Design review of a nanobody against a DUF503 domain-containing protein

Target, from an uncultured Anaerococcus species: MKCIGRVCIYIYSLEIMVRIYDSFSLKDKRKTVKSILDYARFNLNVSAAEVGDQDMINLAGLAFVVVTSDNSLGKSILAKIIRKIETNYQVEIIEEYMERLV

Starting nanobody: QVKLQESGGGLVQPGESLTLSCAVSVRGVRIASLGWYRQAPGKQREMVASIRSDGRTAYLDSVKGRFTVSRDNTKNTVKLQMNSLKPEDTAIYYCNAISVERLIPSQYWGQGTQVTVSS

This is the structural model for those sequences.
Amino acid sequence: MKCIGRVCIYIYSLEIMVRIYDSFSLKDKRKTVKSILDYARFNLNVSAAEVGDQDMINLAGLAFVVVTSDNSLGKSILAKIIRKIETNYQVEIIEEYMERLV
Amino acid sequence: QVKLQESGGGLVQPGESLTLSCAVSVRGVRIASLGWYRQAPGKQREMVASIRSDGRTAYLDSVKGRFTVSRDNTKNTVKLQMNSLKPEDTAIYYCNAISVERLIPSQYWGQGTQVTVSS
Repeated sequence: MKCIGRVCIYIYSLEIMVRIYDSFSLKDKRKTVKSILDYARFNLNVSAAEVGDQDMINLAGLAFVVVTSDNSLGKSILAKIIRKIETNYQVEIIEEYMERLV
Repeated sequence: QVKLQESGGGLVQPGESLTLSCAVSVRGVRIASLGWYRQAPGKQREMVASIRSDGRTAYLDSVKGRFTVSRDNTKNTVKLQMNSLKPEDTAIYYCNAISVERLIPSQYWGQGTQVTVSS
């Protein structure tokens, strides 16, 4: 937590490893990854990127970061990404790690 | 280290069942996902079924309702029950394990077991 007078900021990160089980090419994988990242960026105002080895056909490391003035809001926003993936994509989340950075 | 050894493959008639088993030996590594892939001649290896450490499962669409992946923690085995087998299921089946450390995956493979469904 970081505060300047009455103003506090909170920064949360989410790291996930996903398996995309309808992917047969890097093009297929990149289409699915782009869709997930764009959802986070444009629907949730979250900074998002594919990280690590990006040449894997059906595995992808994804990272997300959000800043808020409300301690609980950051976790809630990042949890929406997990729910969106689990309900709207042919994707398995193999591993997830969420952390408050500030 | 991770060692995987498959068994249970064979020749069957269409409509019959087989159970594949994978003996899992793990030391010093946490496994995030265990599962089964298959590879038919001239095709790429594809995921068939997986089971996460929390028990959630995932399946290839063409095998849903016919195949069931399960884990026996007492015997350290992962099983694939394959029902209503079709000639299209003919392939070498591989046991697979994935560990993940801070966005770095490691994959481990067995030697494979042949499943042949006669036409």

The site is mostly strand, taking in target residues Glu15 to Arg19, Leu59 and Glu92 to Tyr97, with loop residues such as Tyr21 and Met56 and the helical Glu86. It mixes hydrophobic side chains with largely acidic charged ones, and the nanobody meets it with all three CDRs and some framework. Numbering is sequential along each chain and follows no antibody scheme.

All structures and binding effects here are computer predictions, with nothing measured. Each step applies one or more swaps to the incumbent, the best design so far, and is judged against it.

1. R30D is predicted to be damaging. In CDR1, Arg30 forms a salt bridge with target Glu95, and with aspartate there the nanobody has no reliable bound position. The likely cause is that an attraction has become a repulsion between two acids. The starting design stays.

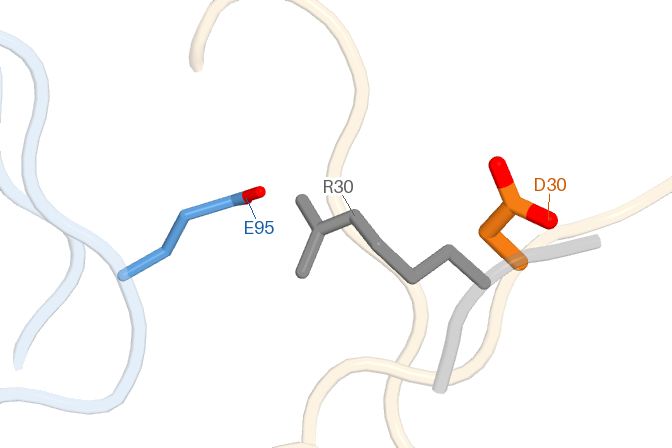
R30D beside target Glu95, with the old side chain in gray, the new one in orange and target residues in blue. Dashes in these pictures mark polar contacts in a single prediction; the discussion ignores those that don't recur across predictions.

2. S33N is predicted to be tolerated, with no real gain. Like serine, asparagine at this CDR1 position hydrogen-bonds to target Arg19 and rests on Ile94, and it adds a bond to Glu92. Contacts elsewhere are traded, including the loss of binder Arg102's salt bridge to target Glu15, which may cancel any benefit. The swap is not kept.

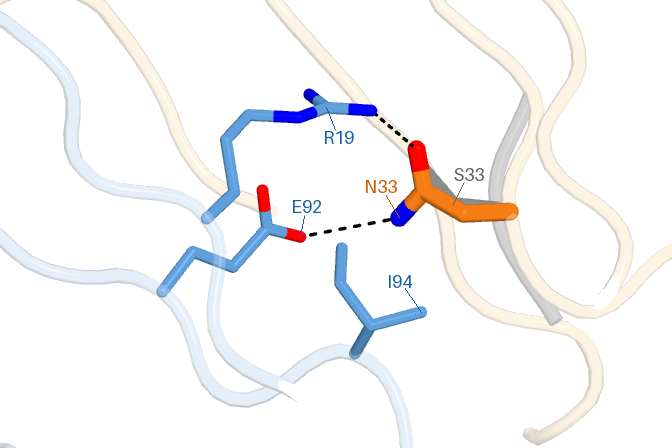
S33N with target Arg19, Glu92 and Ile94.

3. A58S/P105A is predicted to be advantageous. In CDR2, Ser58 keeps alanine's contact with target Tyr21 and adds a hydrogen bond to it. In CDR3, Ala105 touches target Met17, whereas proline also reached Met56. The added polar contact or a less constrained loop could be responsible, but this step cannot separate them. Both swaps enter the incumbent.

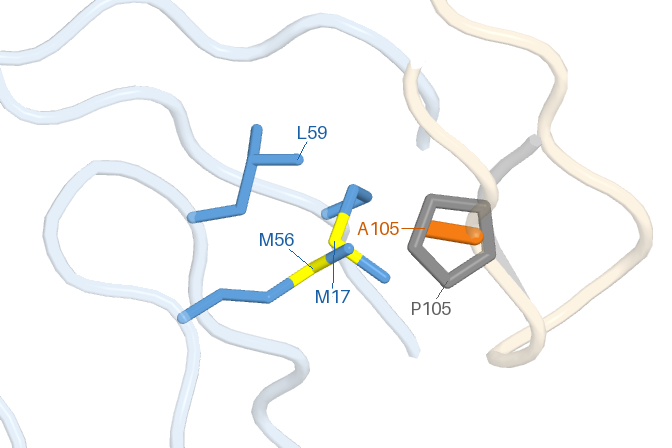
P105A with target Met17, Met56 and Leu59.

4. V100L/R102Y, both in CDR3, is also predicted to be advantageous. Leu100 lies against target Met17 and Glu95, as valine did. Tyr102 replaces arginine's salt bridge to target Glu15 with a hydrogen bond and packing, keeps the contact with Tyr97 and adds a backbone hydrogen bond there. Tyrosine plausibly suits this spot by offering both a broad ring and a hydroxyl, though the credit belongs to the pair. Both are carried forward.

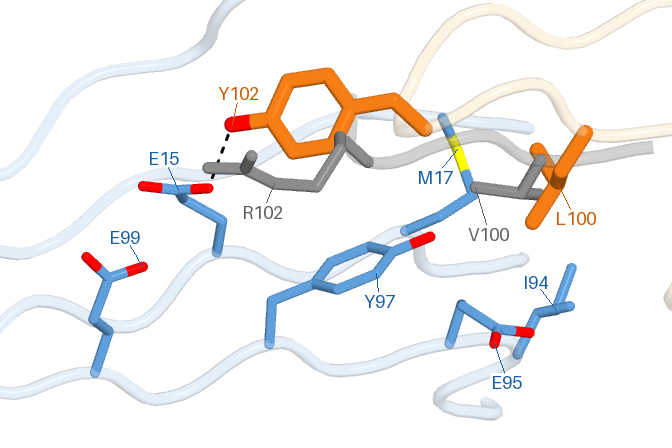
V100L/R102Y with target Glu15, Met17, Glu95 and Tyr97.

5. S50Q/I98F is predicted to be severely damaging. In the incumbent, Ser50 of CDR2 hydrogen-bonds to target Glu92 and Ile98 of CDR3 sits on target Leu59. The variant yields no dependable model of the complex. Both replacements are larger, so either might crowd the interface, and neither is kept.

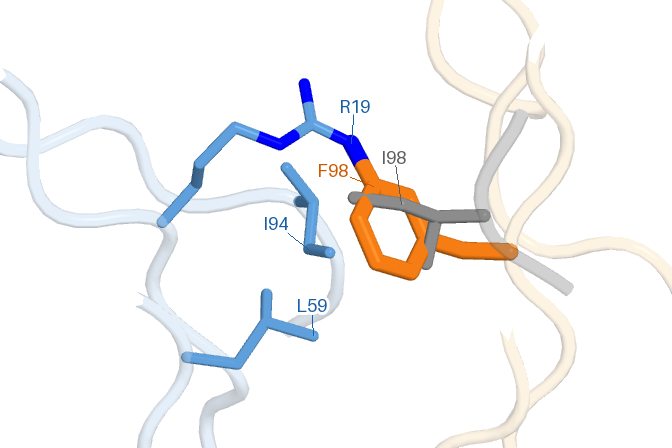
I98F with target Arg19, Leu59 and Ile94.

6. For R30D/A105R, the predicted damage is again severe, and no convincing complex forms. The acid removes the salt bridge to target Glu95, while a long, charged arginine replaces an alanine that now nestles against target Met17 and Met56. R30D already hurts alone, so arginine's share is uncertain. The incumbent stands.

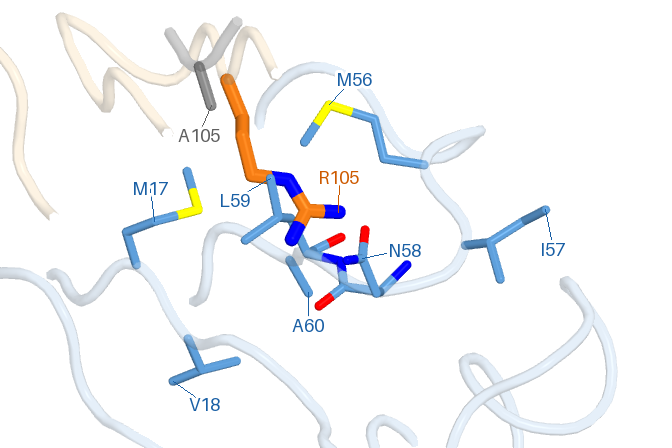
A105R, with the variant laid onto the earlier design's pose, near target Met17, Met56 and Leu59.

7. L100I/Y102D is predicted to be highly damaging. Ile100 holds target Met17 but trades Glu95 for Ile94. Asp102 makes no lasting contact, giving up all of tyrosine's interactions with target Glu15 and Tyr97, and the nanobody shifts on the target. A short acid near Glu15 is the likelier culprit, although the swaps are not tested apart. Both are dropped.

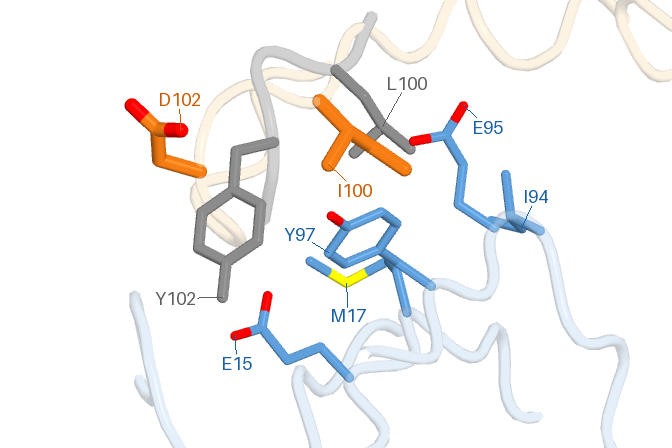
L100I/Y102D with target Glu15, Met17, Ile94, Glu95 and Tyr97.

8. I98F alone is predicted to be severely damaging. Isoleucine's contact with target Leu59 gives way to a complex that cannot be placed with confidence, suggesting that a rigid aromatic ring does not fit. This swap is enough to account for step 5, leaving the effect of S50Q unknown. Ile98 stays.

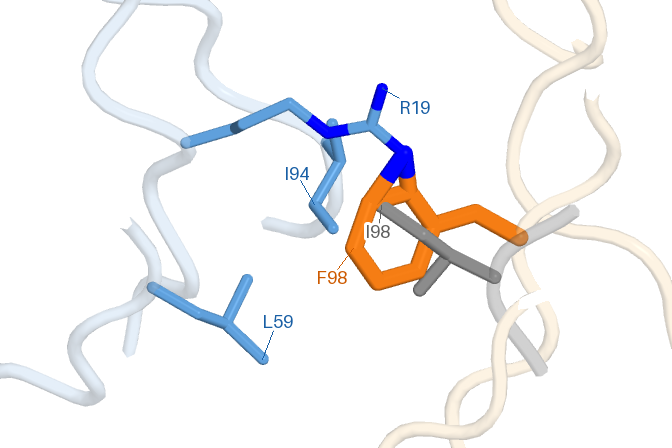
I98F with target Arg19, Leu59 and Ile94.

9. A105V proves very damaging in the prediction. Alanine fits against target Met17 and Met56, but valine leaves no trustworthy binding arrangement. Since the starting design accommodates proline here, the trouble may be valine's branched shape or backbone preference more than its size. Alanine is retained.

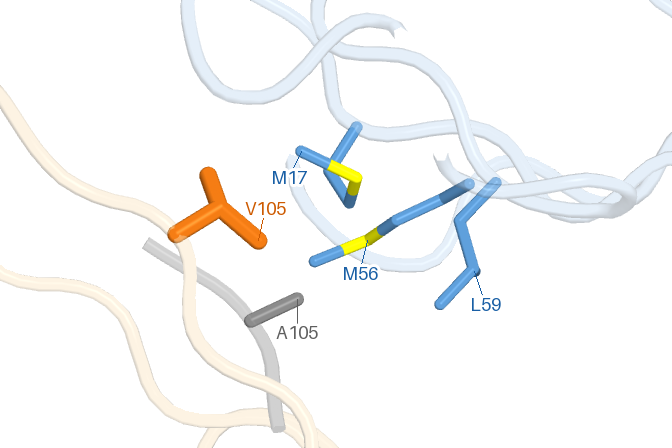
A105V with target Met17, Met56 and Leu59.

10. S33I is predicted to do heavy damage. Isoleucine replaces serine's hydrogen bond to target Arg19 with packing on Arg19 and Ile94, while binder Ser50 and Arg52 both lose hold of target Glu92. Given that asparagine is tolerated, branched hydrophobic bulk may be what disturbs these CDR2 neighbors. The swap is discarded.

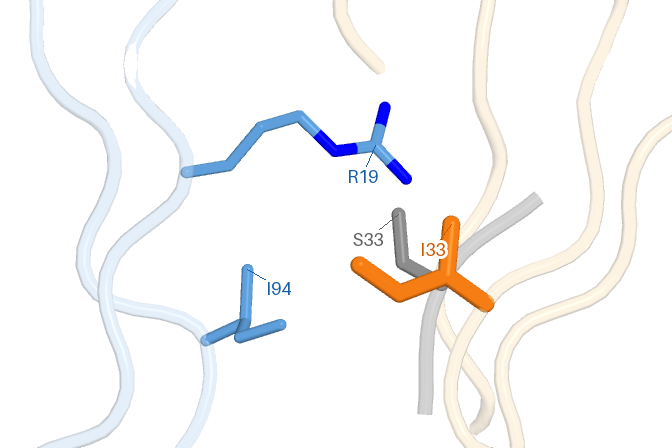
S33I with target Arg19 and Ile94.

11. R52L/S58D, both in CDR2, is predicted to be strongly damaging. Arg52 lies along target Glu92, Ile93 and Ile94 and hydrogen-bonds to the Ile93 backbone, whereas leucine keeps only the Ile94 contact. Asp58 preserves serine's interactions with target Tyr21 but brings a negative charge close to Glu92. Lost bonding and repulsion may both contribute, and the incumbent is unchanged.

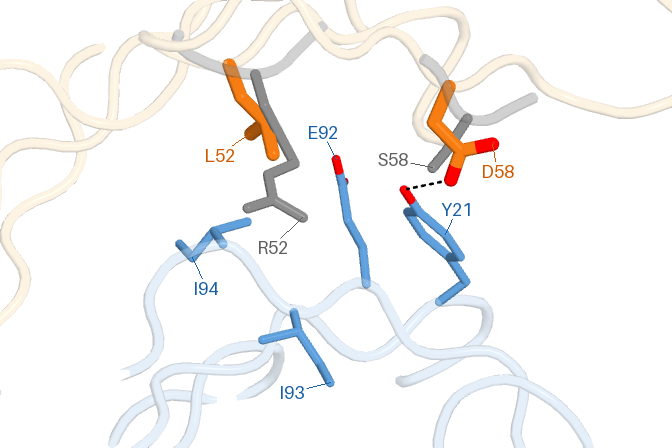
R52L/S58D with target Tyr21, Glu92, Ile93 and Ile94.

12. R52K/Y102Q is predicted to be damaging. Lys52 retains the bond to the target's Ile93 backbone and the contact with Ile94, but no longer packs against Glu92 or Ile93. Gln102 finds no stable partner in place of target Glu15 and Tyr97. Preserving charge or polarity seems insufficient at one or both positions, so neither swap is adopted.

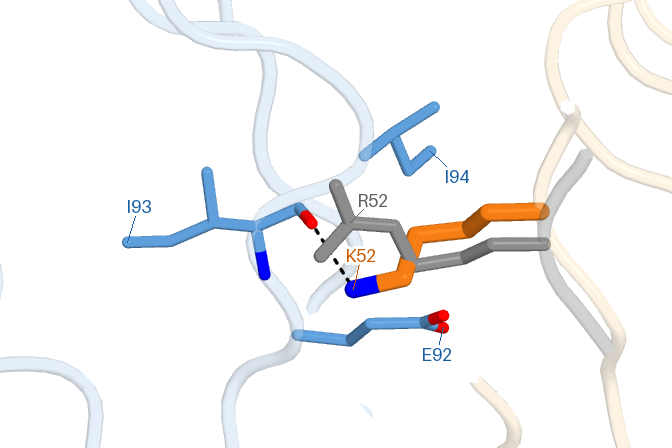
R52K with target Glu92, Ile93 and Ile94.

13. S58A/I98L is predicted to be tolerated, about level with the incumbent. Ala58 still touches target Tyr21 but loses the hydrogen bond, while Leu98 reaches target Ile94 as well as Leu59. A loss and a gain may be offsetting each other. The pair is not taken up.

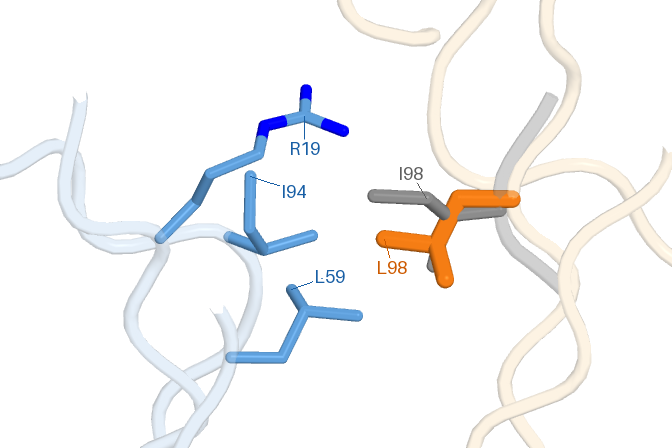
I98L with target Arg19, Leu59 and Ile94.

14. I98L by itself is predicted to be advantageous and joins the incumbent. Leucine again spans target Leu59 and Ile94, where isoleucine touched only Leu59. Branching farther from the backbone probably lets it fill this hydrophobic patch without phenylalanine's bulk. Comparison with step 13 also favors serine over alanine at binder position 58.

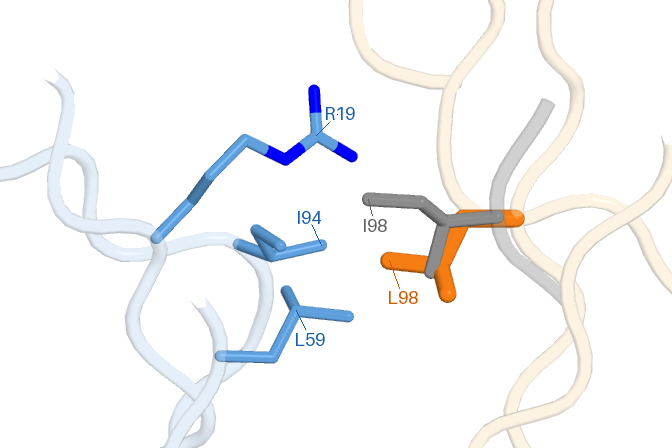
I98L with target Arg19, Leu59 and Ile94.

15. With S33A, the predicted effect is advantageous. Alanine gives up serine's hydrogen bond to target Arg19 and rests on Ile94, while binder Ser50 switches a hydrogen bond from target Tyr21 to Arg19. A methyl group appears to supply hydrophobic contact without the disruption seen with isoleucine, and Arg19 still has a partner. The swap is kept.

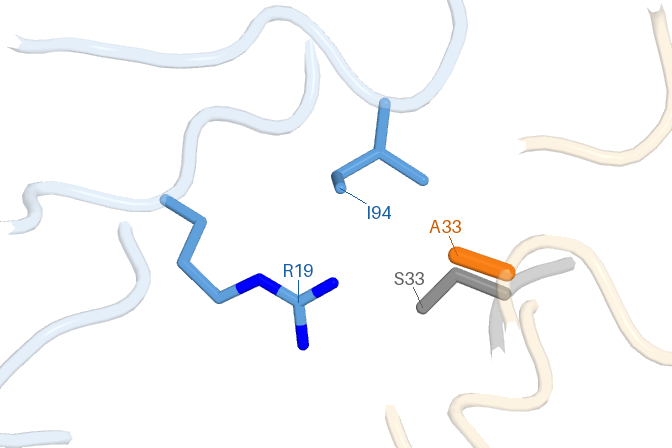
S33A with target Arg19 and Ile94.

16. L100R is predicted to be severely damaging. Arginine keeps target Met17 and gains a salt bridge to Glu95, but loses leucine's packing on Ile94 and Glu95. Framework contacts with target Arg19, Phe24 and Asn58 also disappear. The new charge pair apparently cannot make up for the lost fit, and Leu100 remains.

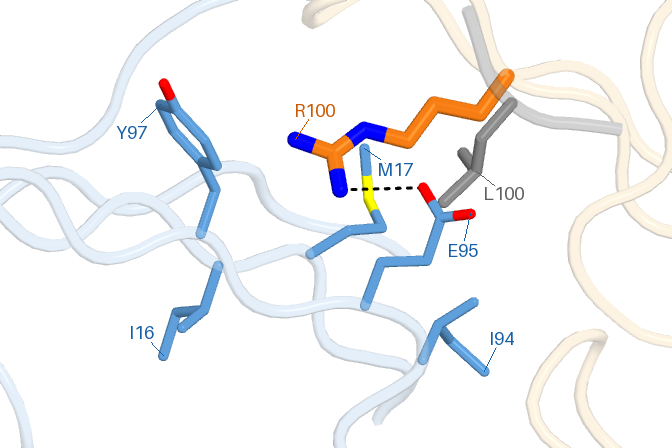
L100R with target Met17, Ile94 and Glu95.

The best design overall comes from step 15 and carries S33A/A58S/I98L/V100L/R102Y/P105A. It is predicted to bind far better than the start, with a confidently modelled interface.

Final nanobody: QVKLQESGGGLVQPGESLTLSCAVSVRGVRIAALGWYRQAPGKQREMVASIRSDGRTSYLDSVKGRFTVSRDNTKNTVKLQMNSLKPEDTAIYYCNALSLEYLIASQYWGQGTQVTVSS

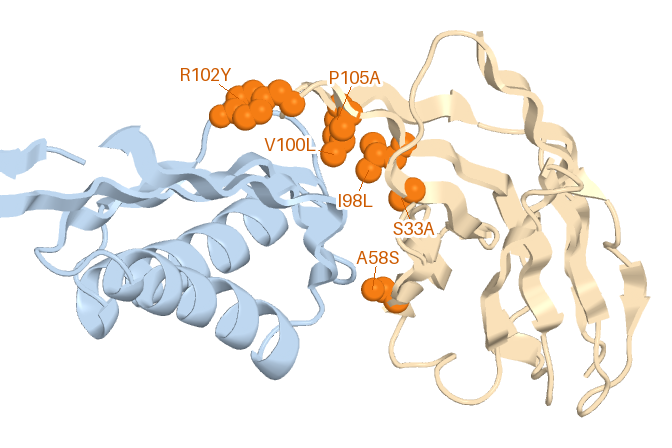
The whole final complex, with the target in pale blue, the binder in pale orange and side chains that differ from the start as orange spheres.

Against this target, the predictions favor aliphatic side chains over its Met17, Leu59 and Ile94, supplied by binder Leu98 and Leu100, with small alanines at positions 33 and 105. They favor tyrosine at binder position 102, against target Glu15 and Tyr97. Around the acidic stretch, they favor binder Arg30 for target Glu95 and Arg52 for Glu92 and the Ile93 backbone. Binder Ser58 suits target Tyr21, and Ser50 bridges target Arg19 and Glu92. Support for the residues at 50, 52 and 102 rests on contacts and paired swaps only.

The predictions disfavor aspartate at binder position 30 and, less certainly, at 58 and 102, all near target glutamates. They also argue against isoleucine at 33, phenylalanine at 98, valine at 105 and arginine at 100, even though that arginine gains a salt bridge.